# Fitting a nanobody to a YbjN domain

How does a binder grip a surface where acidic side chains lie among aromatic rings and exposed backbone? Covering greasy groups is usually favorable, but a carboxylate pulled out of water needs a new polar partner. This site on a YbjN domain-containing protein from Streptomyces poses both demands at once. Every structure and binding outcome here is computed, not measured.

Target sequence: MTTQVVSVEQQYRALLDGDGLTFSPTRPAPTGGFMVSLAGSERTFPVSRFTAEDLSGYIRDYAHRVTEESLFYGAWVDGGLVYLDLSVNVQDRAQAVAFGRLESQLAIFDVANCEVVSL

Starting nanobody: EVQLVESGGGLVQPGGSLRLSCAASGFDFKYYVMYWVRQAPGKGLEWVSEIRARSGTTKYADSVEGRFTISRDNAKNTLYLQMNSLRPEDTAVYYCAKDFGHPFFPPGVFDSRGQGTLVTVSS

This is the structural model for those sequences.
Amino acid sequence: MTTQVVSVEQQYRALLDGDGLTFSPTRPAPTGGFMVSLAGSERTFPVSRFTAEDLSGYIRDYAHRVTEESLFYGAWVDGGLVYLDLSVNVQDRAQAVAFGRLESQLAIFDVANCEVVSL
Amino acid sequence: EVQLVESGGGLVQPGGSLRLSCAASGFDFKYYVMYWVRQAPGKGLEWVSEIRARSGTTKYADSVEGRFTISRDNAKNTLYLQMNSLRPEDTAVYYCAKDFGHPFFPPGVFDSRGQGTLVTVSS
């Protein structure tokens, strides 16, 4: 996983080149635990209209919450849309499952085993 | 529904060439990293090559670098593998595969693959 904070321009280019991104202003991408996406944090853009400024804006809009709740930004492309969202890394499996269900997620992600865990 | 259909396999002599094709549907092909992987008889899957969605940057396994060329035609939703200087050890079922495109999955862990096309390199 990425261990160095890169510029927003570099993140933007990598995203459009097919890379999914998980990043934090202060922490490297997780190597263990479970990733759980947060309901209501998702923002979408048509790929054709998505700019580096849009990515910067999302990062800025959520910066306080990301810091306070120890979250990660997520970015990926699917179906012609760019998705931006927030996720949390939860170490304990039972707690991660419970939180994923609370957040109405159909699945969570086991980072160490690279495995989707269906809820 | 994602569908990947490989074609172009066959029997070829050592030193020969083949061009494999993969027709993609059910997803926006142009936004995904694509792979060729292969499975020799009685062996596990081996990553062969990848090509980036927009830049077209390519990577190859050491065993095929210099002999194989991956390419894509985003307008036709088609992935290609040009295989030159084929060797008996290249005998395998070849699959095209779609990357997840999601940040939780590392490179090389693929979402979907086709049914494969058999390449046999034999004298």
């Amino acid at each position: 996983m990425t261990t160095q904070v890169v510029s927003v321009e570099q993140q933007y280019r990598a995203l459009l080149d097919g890379d999914g991104l998980t990043f934090s202003p202060t922490r490297p991408a997780p190597t263990g635990g479970f990733m759980v996406s947060l309901a209501g944090s998702e923002r979408t853009f048509p790929v054709s209209r998505f700019t580096a400024e849009d990515l910067s804006g999302y990062i800025r809009d959520y910066a306080h919450r990301v810091t306070e709740e120890s979250l990660f930004y997520g970015a990926w492309v699917d179906g012609g849309l760019v998705y931006l969202d927030l996720s949390v890394n939860v170490q304990d499996r039972a707690q991660a499952v419970a939180f994923g269900r609370l957040e109405s997620q159909l699945a969570i992600f086991d980072v160490a085993n690279c495995e989707v865990v269906s809820l | 529904e994602v569908q990947l259909v490989e074609s172009g396999g066959g029997l070829v002599q050592p030193g020969g060439s083949l061009r494999l094709s993969c027709a993609a549907s059910g997803f926006d092909f142009k936004y995904y990293v694509m792979y060729w992987v292969r499975q020799a008889p009685g062996k596990g899957l081996e990553w062969v090559s990848e090509i980036r969605a927009r830049s077209g940057t390519t990577k190859y396994a050491d065993s095929v670098e210099g002999r194989f060329t991956i390419s894509r035609d985003n307008a036709k939703n088609t992935l290609y593998l040009q295989m030159n200087s084929l060797r008996p050890e290249d005998t395998a079922v070849y699959y095209c595969a779609k990357d997840f495109g999601h940040p939780f999955f590392p490179p090389g862990v693929f979402d979907s693959r086709g049914q494969g096309t058999l390449v046999t390199v034999s004298s």

Numbering runs sequentially along each chain, without an antibody scheme. All mutations are in the nanobody, whose binding loops are CDR1, CDR2 and CDR3.

## Round 1: P103L and P106D

In CDR3, P103 rests against target G20, L21, T22 and W76, and P106 against target C114. With leucine and aspartate in their places, the modelled interaction gets weaker. The variant has no reliable placement, perhaps because removing prolines loosens the loop.

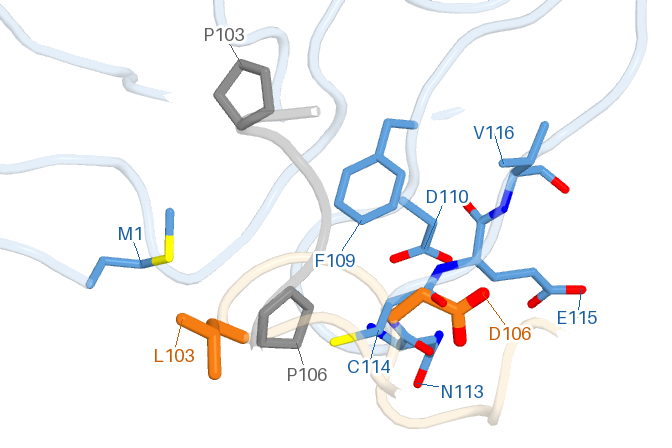
P103L and P106D overlaid on the earlier pose near target F109 and C114, with old side chains gray, new ones orange and target residues blue. These views use one predicted model apiece and draw its polar contacts as dashes; the text follows the consensus of the predictions, so the two can differ.

## Round 2: R54S, P103A and F104L

R54 in CDR2 touches target L16 and D17, while P103 meets target W76 and F104 meets target M35 and F109. The combination is a predicted loss. Its pose is uncertain, and although smaller side chains may leave gaps, no single mutation can be blamed.

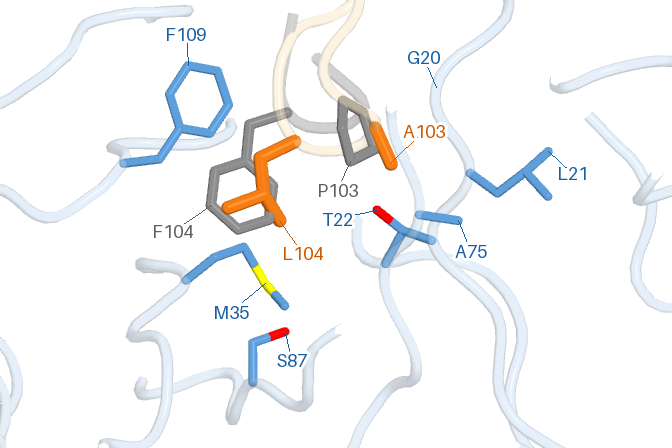
P103A and F104L beside target T22, M35 and F109.

## Round 3: A53S and G101A

A53 shares a backbone hydrogen bond with target D17, and G101 grazes target G18, G20, W76 and V77. Enlarging both is expected to hurt. No dependable contacts emerge to explain why, though space may be tight.

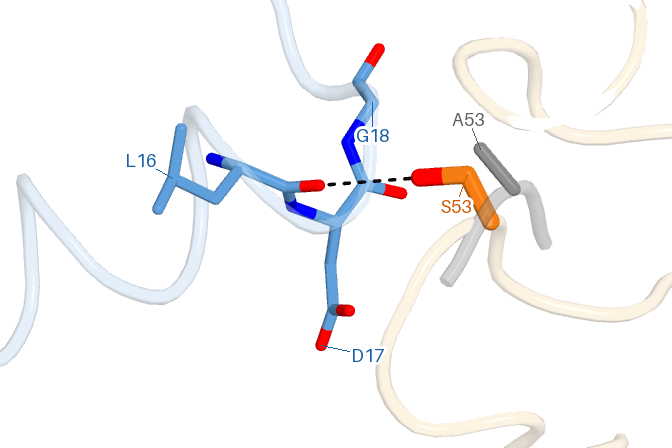
A53S beside target L16, D17 and G18.

## Round 4: R52K, S55D and G101L

R52 forms a salt bridge with target D19, S55 hydrogen-bonds to target D17, and G101 skims the surface. These mutations are predicted to be damaging. The binding geometry is unresolved, but an aspartate facing target D17 could repel it.

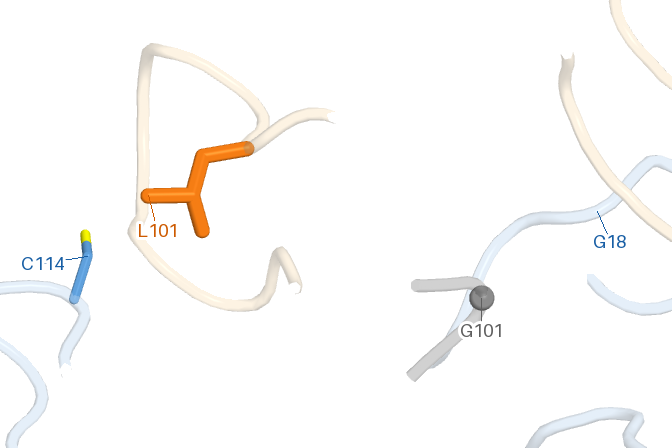
G101L overlaid on the earlier pose, with target G18 and C114.

## Round 5: R54I, F100K and G101P

R54 lies against target L16 and D17, F100 has no lasting partner, and G101 makes only glancing contact. The modelled interaction weakens, so the starting nanobody remains the best design so far. Without a trustworthy pose, the cause stays open.

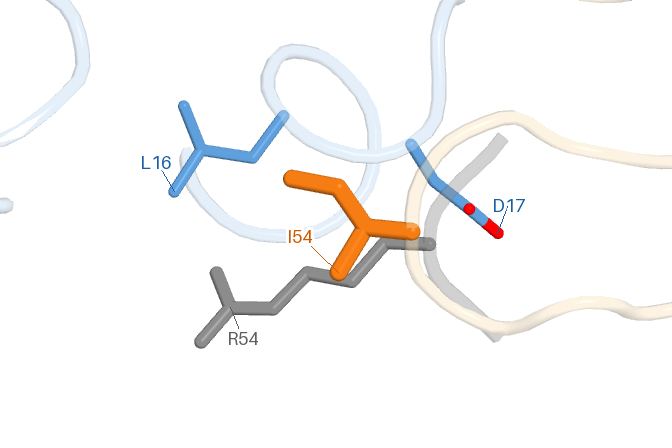
R54I beside target L16 and D17.

## Round 6: D99R, P103R and P107N

D99 brushes target G18, P103 sits against target G20, L21, T22 and W76, and P107 makes no consistent contact. The result is a predicted gain, and all three mutations carry forward.

R99 forms a salt bridge with target D19, which N107 just reaches. R103 lies along target G74 and W76, forms a salt bridge with D85, and hydrogen-bonds to S37 and, through backbone, T22. Elsewhere, binder R52 adds a salt bridge with target D17, and binder F104 meets target S87. Pairing arginines with acids plausibly explains the gain, though no mutation is tested alone.

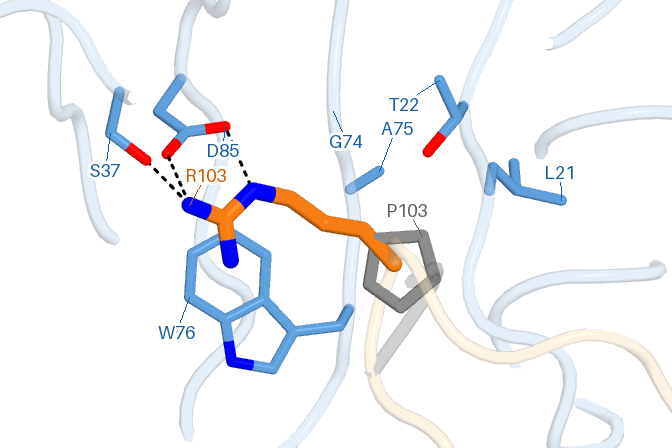
P103R among target T22, S37, W76 and D85.

## Round 7: Y31F and N107Q

Y31 in CDR1 leans on target V47, V77 and G80, while N107 grazes target D19. Both swaps are conservative, and together they are expected to hurt. The complex is too uncertain to show whether the missing hydroxyl or the longer amide matters.

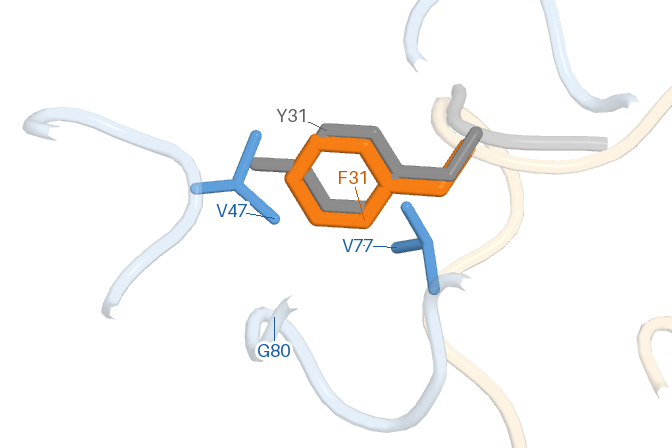
Y31F beside target V47, V77 and G80.

## Round 8: Y32V and F104L

Y32 hydrogen-bonds to target D78, and F104 nestles against target M35, S87 and F109. Replacing both rings brings a large predicted loss. No clear pose results, but valine cannot supply that hydrogen bond, and leucine may cover the patch less well.

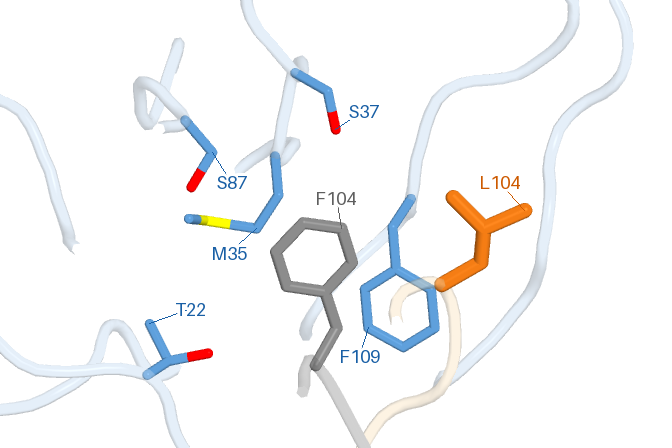
F104L overlaid on the earlier pose, with target M35, S87 and F109.

## Round 9: Y31E, R52N and R103Y

Y31 touches target V47, V77 and G80, R52 pairs with target D17 and D19, and R103 with target D85. The modelled interaction gets much weaker. The nanobody finds no convincing position, plausibly because it sheds positive charge and adds an acid opposite an acidic surface.

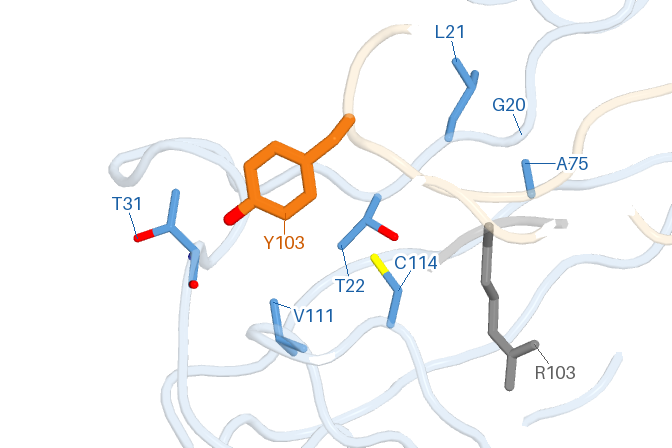
R103Y overlaid on the earlier pose, near target L21, T22 and A75.

## Round 10: R52S and F104S

Serines replace R52, the partner of target D17 and D19, and F104, which covers target M35, S87 and F109. This is predicted to be severely damaging. New contacts cannot be assigned, but serine offers neither a charge nor a broad nonpolar face.

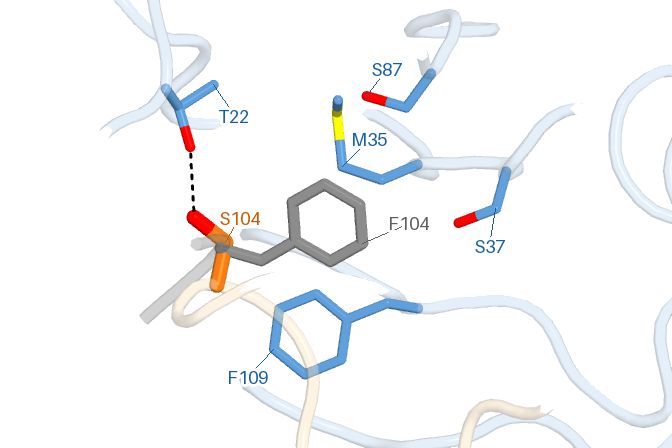
F104S beside target M35, S87 and F109.

## Round 11: Y31L and A53E

Y31 rests on target V47, V77 and G80, and A53 sits directly against target D17. A large predicted loss follows. The pose is unreliable, though glutamate beside that aspartate could bring both crowding and repulsion.

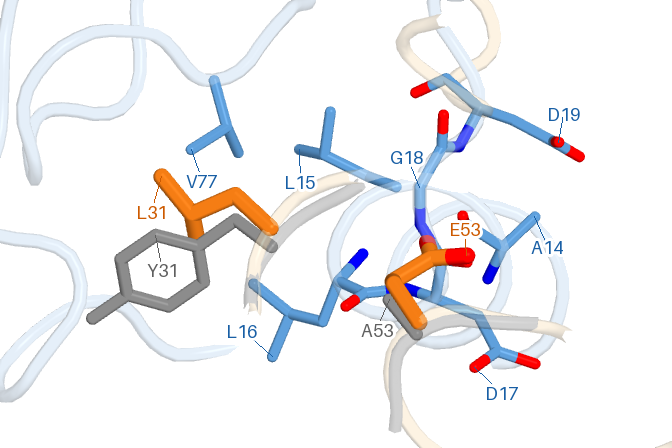
Y31L and A53E overlaid on the earlier pose, with target D17, D19 and V77.

## Round 12: V33Y and F104W

V33 contacts target G18, and F104 contacts target M35, S87 and F109. Making both bulkier is expected to hurt badly. The model settles on no firm arrangement, possibly because one or both rings are too large to fit.

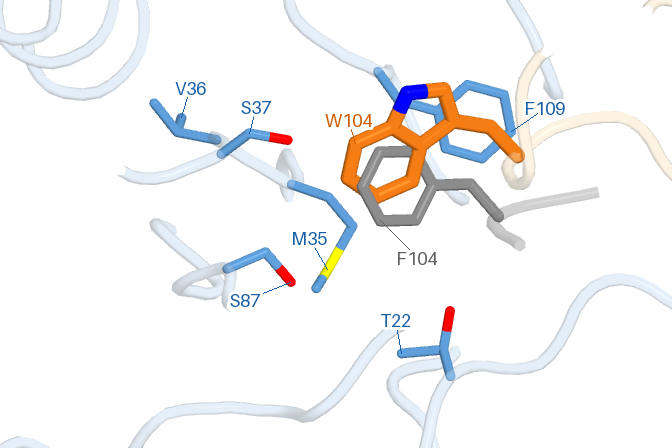
F104W beside target M35, S87 and F109.

## Round 13: F100E and G101P

F100 still lacks a steady partner, while G101 lightly touches target G18, D19, G20, W76 and V77. The modelled interaction gets much stronger, making this the best design so far.

P101 keeps the same light contacts, and E100 sits near target D78, a normally unfavorable pairing. Binder H102, F105 and F110 gain contacts with target F109, E115 and V116, respectively. Meanwhile, binder Y31 leaves target V77, Y32 loses its hydrogen bond to target D78, and R99 loses its salt bridge with target D19.

These contacts do not readily explain so large a gain. Proline may stiffen CDR3 in a useful shape, but G101P is also part of the predicted loss in round 5, so any benefit would depend on the surrounding sequence.

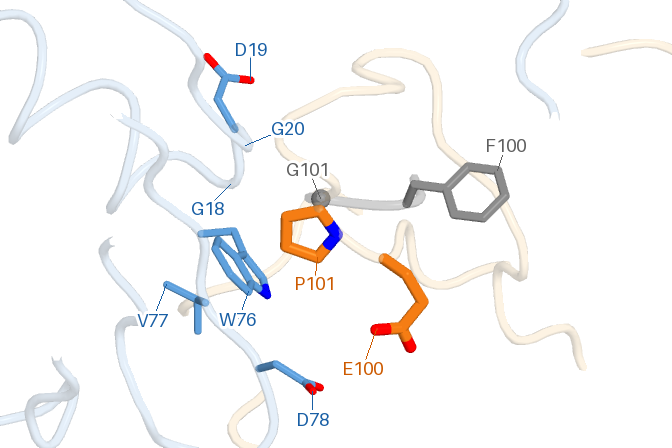
G101P and F100E near target D19, W76 and D78.

## Round 14: K30E and R54S

K30 has no persistent contact, while R54 touches target L16 and makes a backbone hydrogen bond to target D17. The pair is predicted to be advantageous, and both mutations are kept.

E30 also lacks a steady partner. S54 preserves the arginine's contacts and adds a hydrogen bond to target D17. That bond may contribute, but K30E cannot be excluded, and R54S accompanies a predicted loss with different partners in round 2.

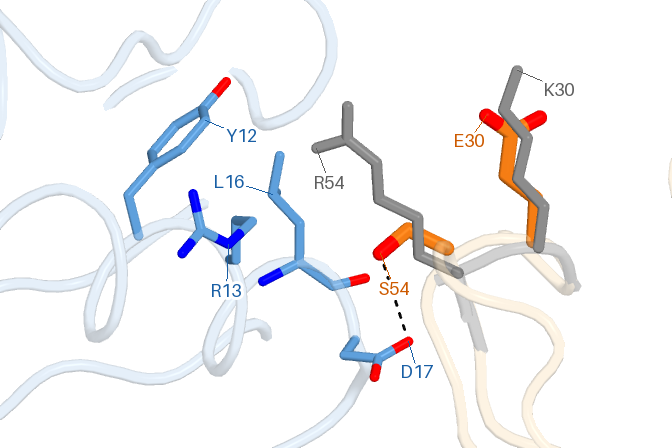
R54S and K30E, with target R13, L16 and D17.

## Round 15: Y31S and A53G

Y31 now rests on target V47, and A53 both presses against target D17 and bonds to it through backbone. Trimming them produces a large predicted loss.

S31 only skims the target. G53 retains the backbone bonds but loses the packing, and binder R52 loses its salt bridge with target D17. Binder Y32 gains a hydrogen bond to the backbone of target G79, apparently too little to offset the looser fit.

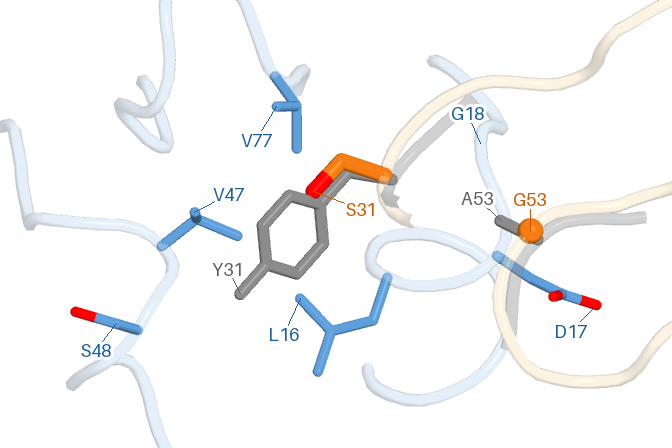
Y31S and A53G near target D17, V47 and V77.

## Round 16: R52K and S55D

R52 bridges target D17 and D19, and S55 hydrogen-bonds to that same D17. Compared with the best design so far, the modelled interaction is far weaker. No credible pose emerges, as in round 4. Lysine may fail to span both acids, or the new aspartate may repel them.

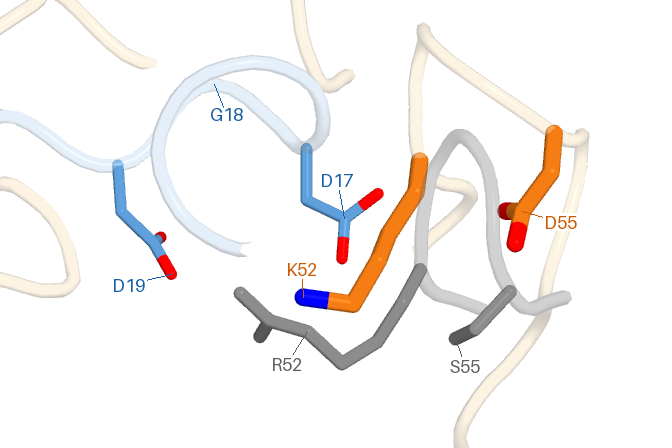
R52K and S55D beside target D17, G18 and D19.

## What this target wants

The overall best design comes from round 14 and is predicted to interact far more strongly than the start. It carries K30E, R54S, D99R, F100E, G101P, P103R and P107N.

Final nanobody: EVQLVESGGGLVQPGGSLRLSCAASGFDFEYYVMYWVRQAPGKGLEWVSEIRASSGTTKYADSVEGRFTISRDNAKNTLYLQMNSLRPEDTAVYYCAKREPHRFFPNGVFDSRGQGTLVTVSS

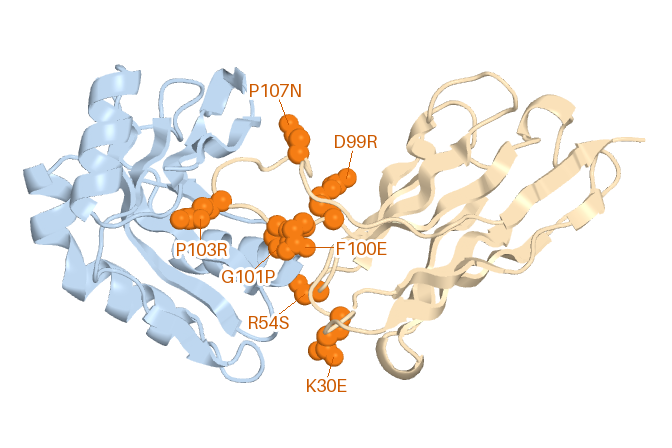
The final complex, with the target pale blue, the binder pale orange and side chains that differ from the start as orange spheres.

The predictions favor surrounding target D17 and D19 with complementary groups from CDR2: arginine at 52 for salt bridges, alanine at 53 for close packing, and serines at 54 and 55 for hydrogen bonds. In CDR3, they favor arginine at 103, reaching along target W76 to D85, and phenylalanine at 104 against target M35 and F109. Binder H102 and F105 also cover target F109, while Y31 and V33 in CDR1 rest on target V47 and G18. Binder E100 and P101 are favored as a pair, for unclear reasons.

The changes to avoid, each tested only in combination, are acids at binder positions 53 and 55, replacements for Y31 or R52, and smaller or larger side chains at 104. Since the best design gains glutamates as well as arginines, where a charge sits appears to matter more than how positive the nanobody is overall.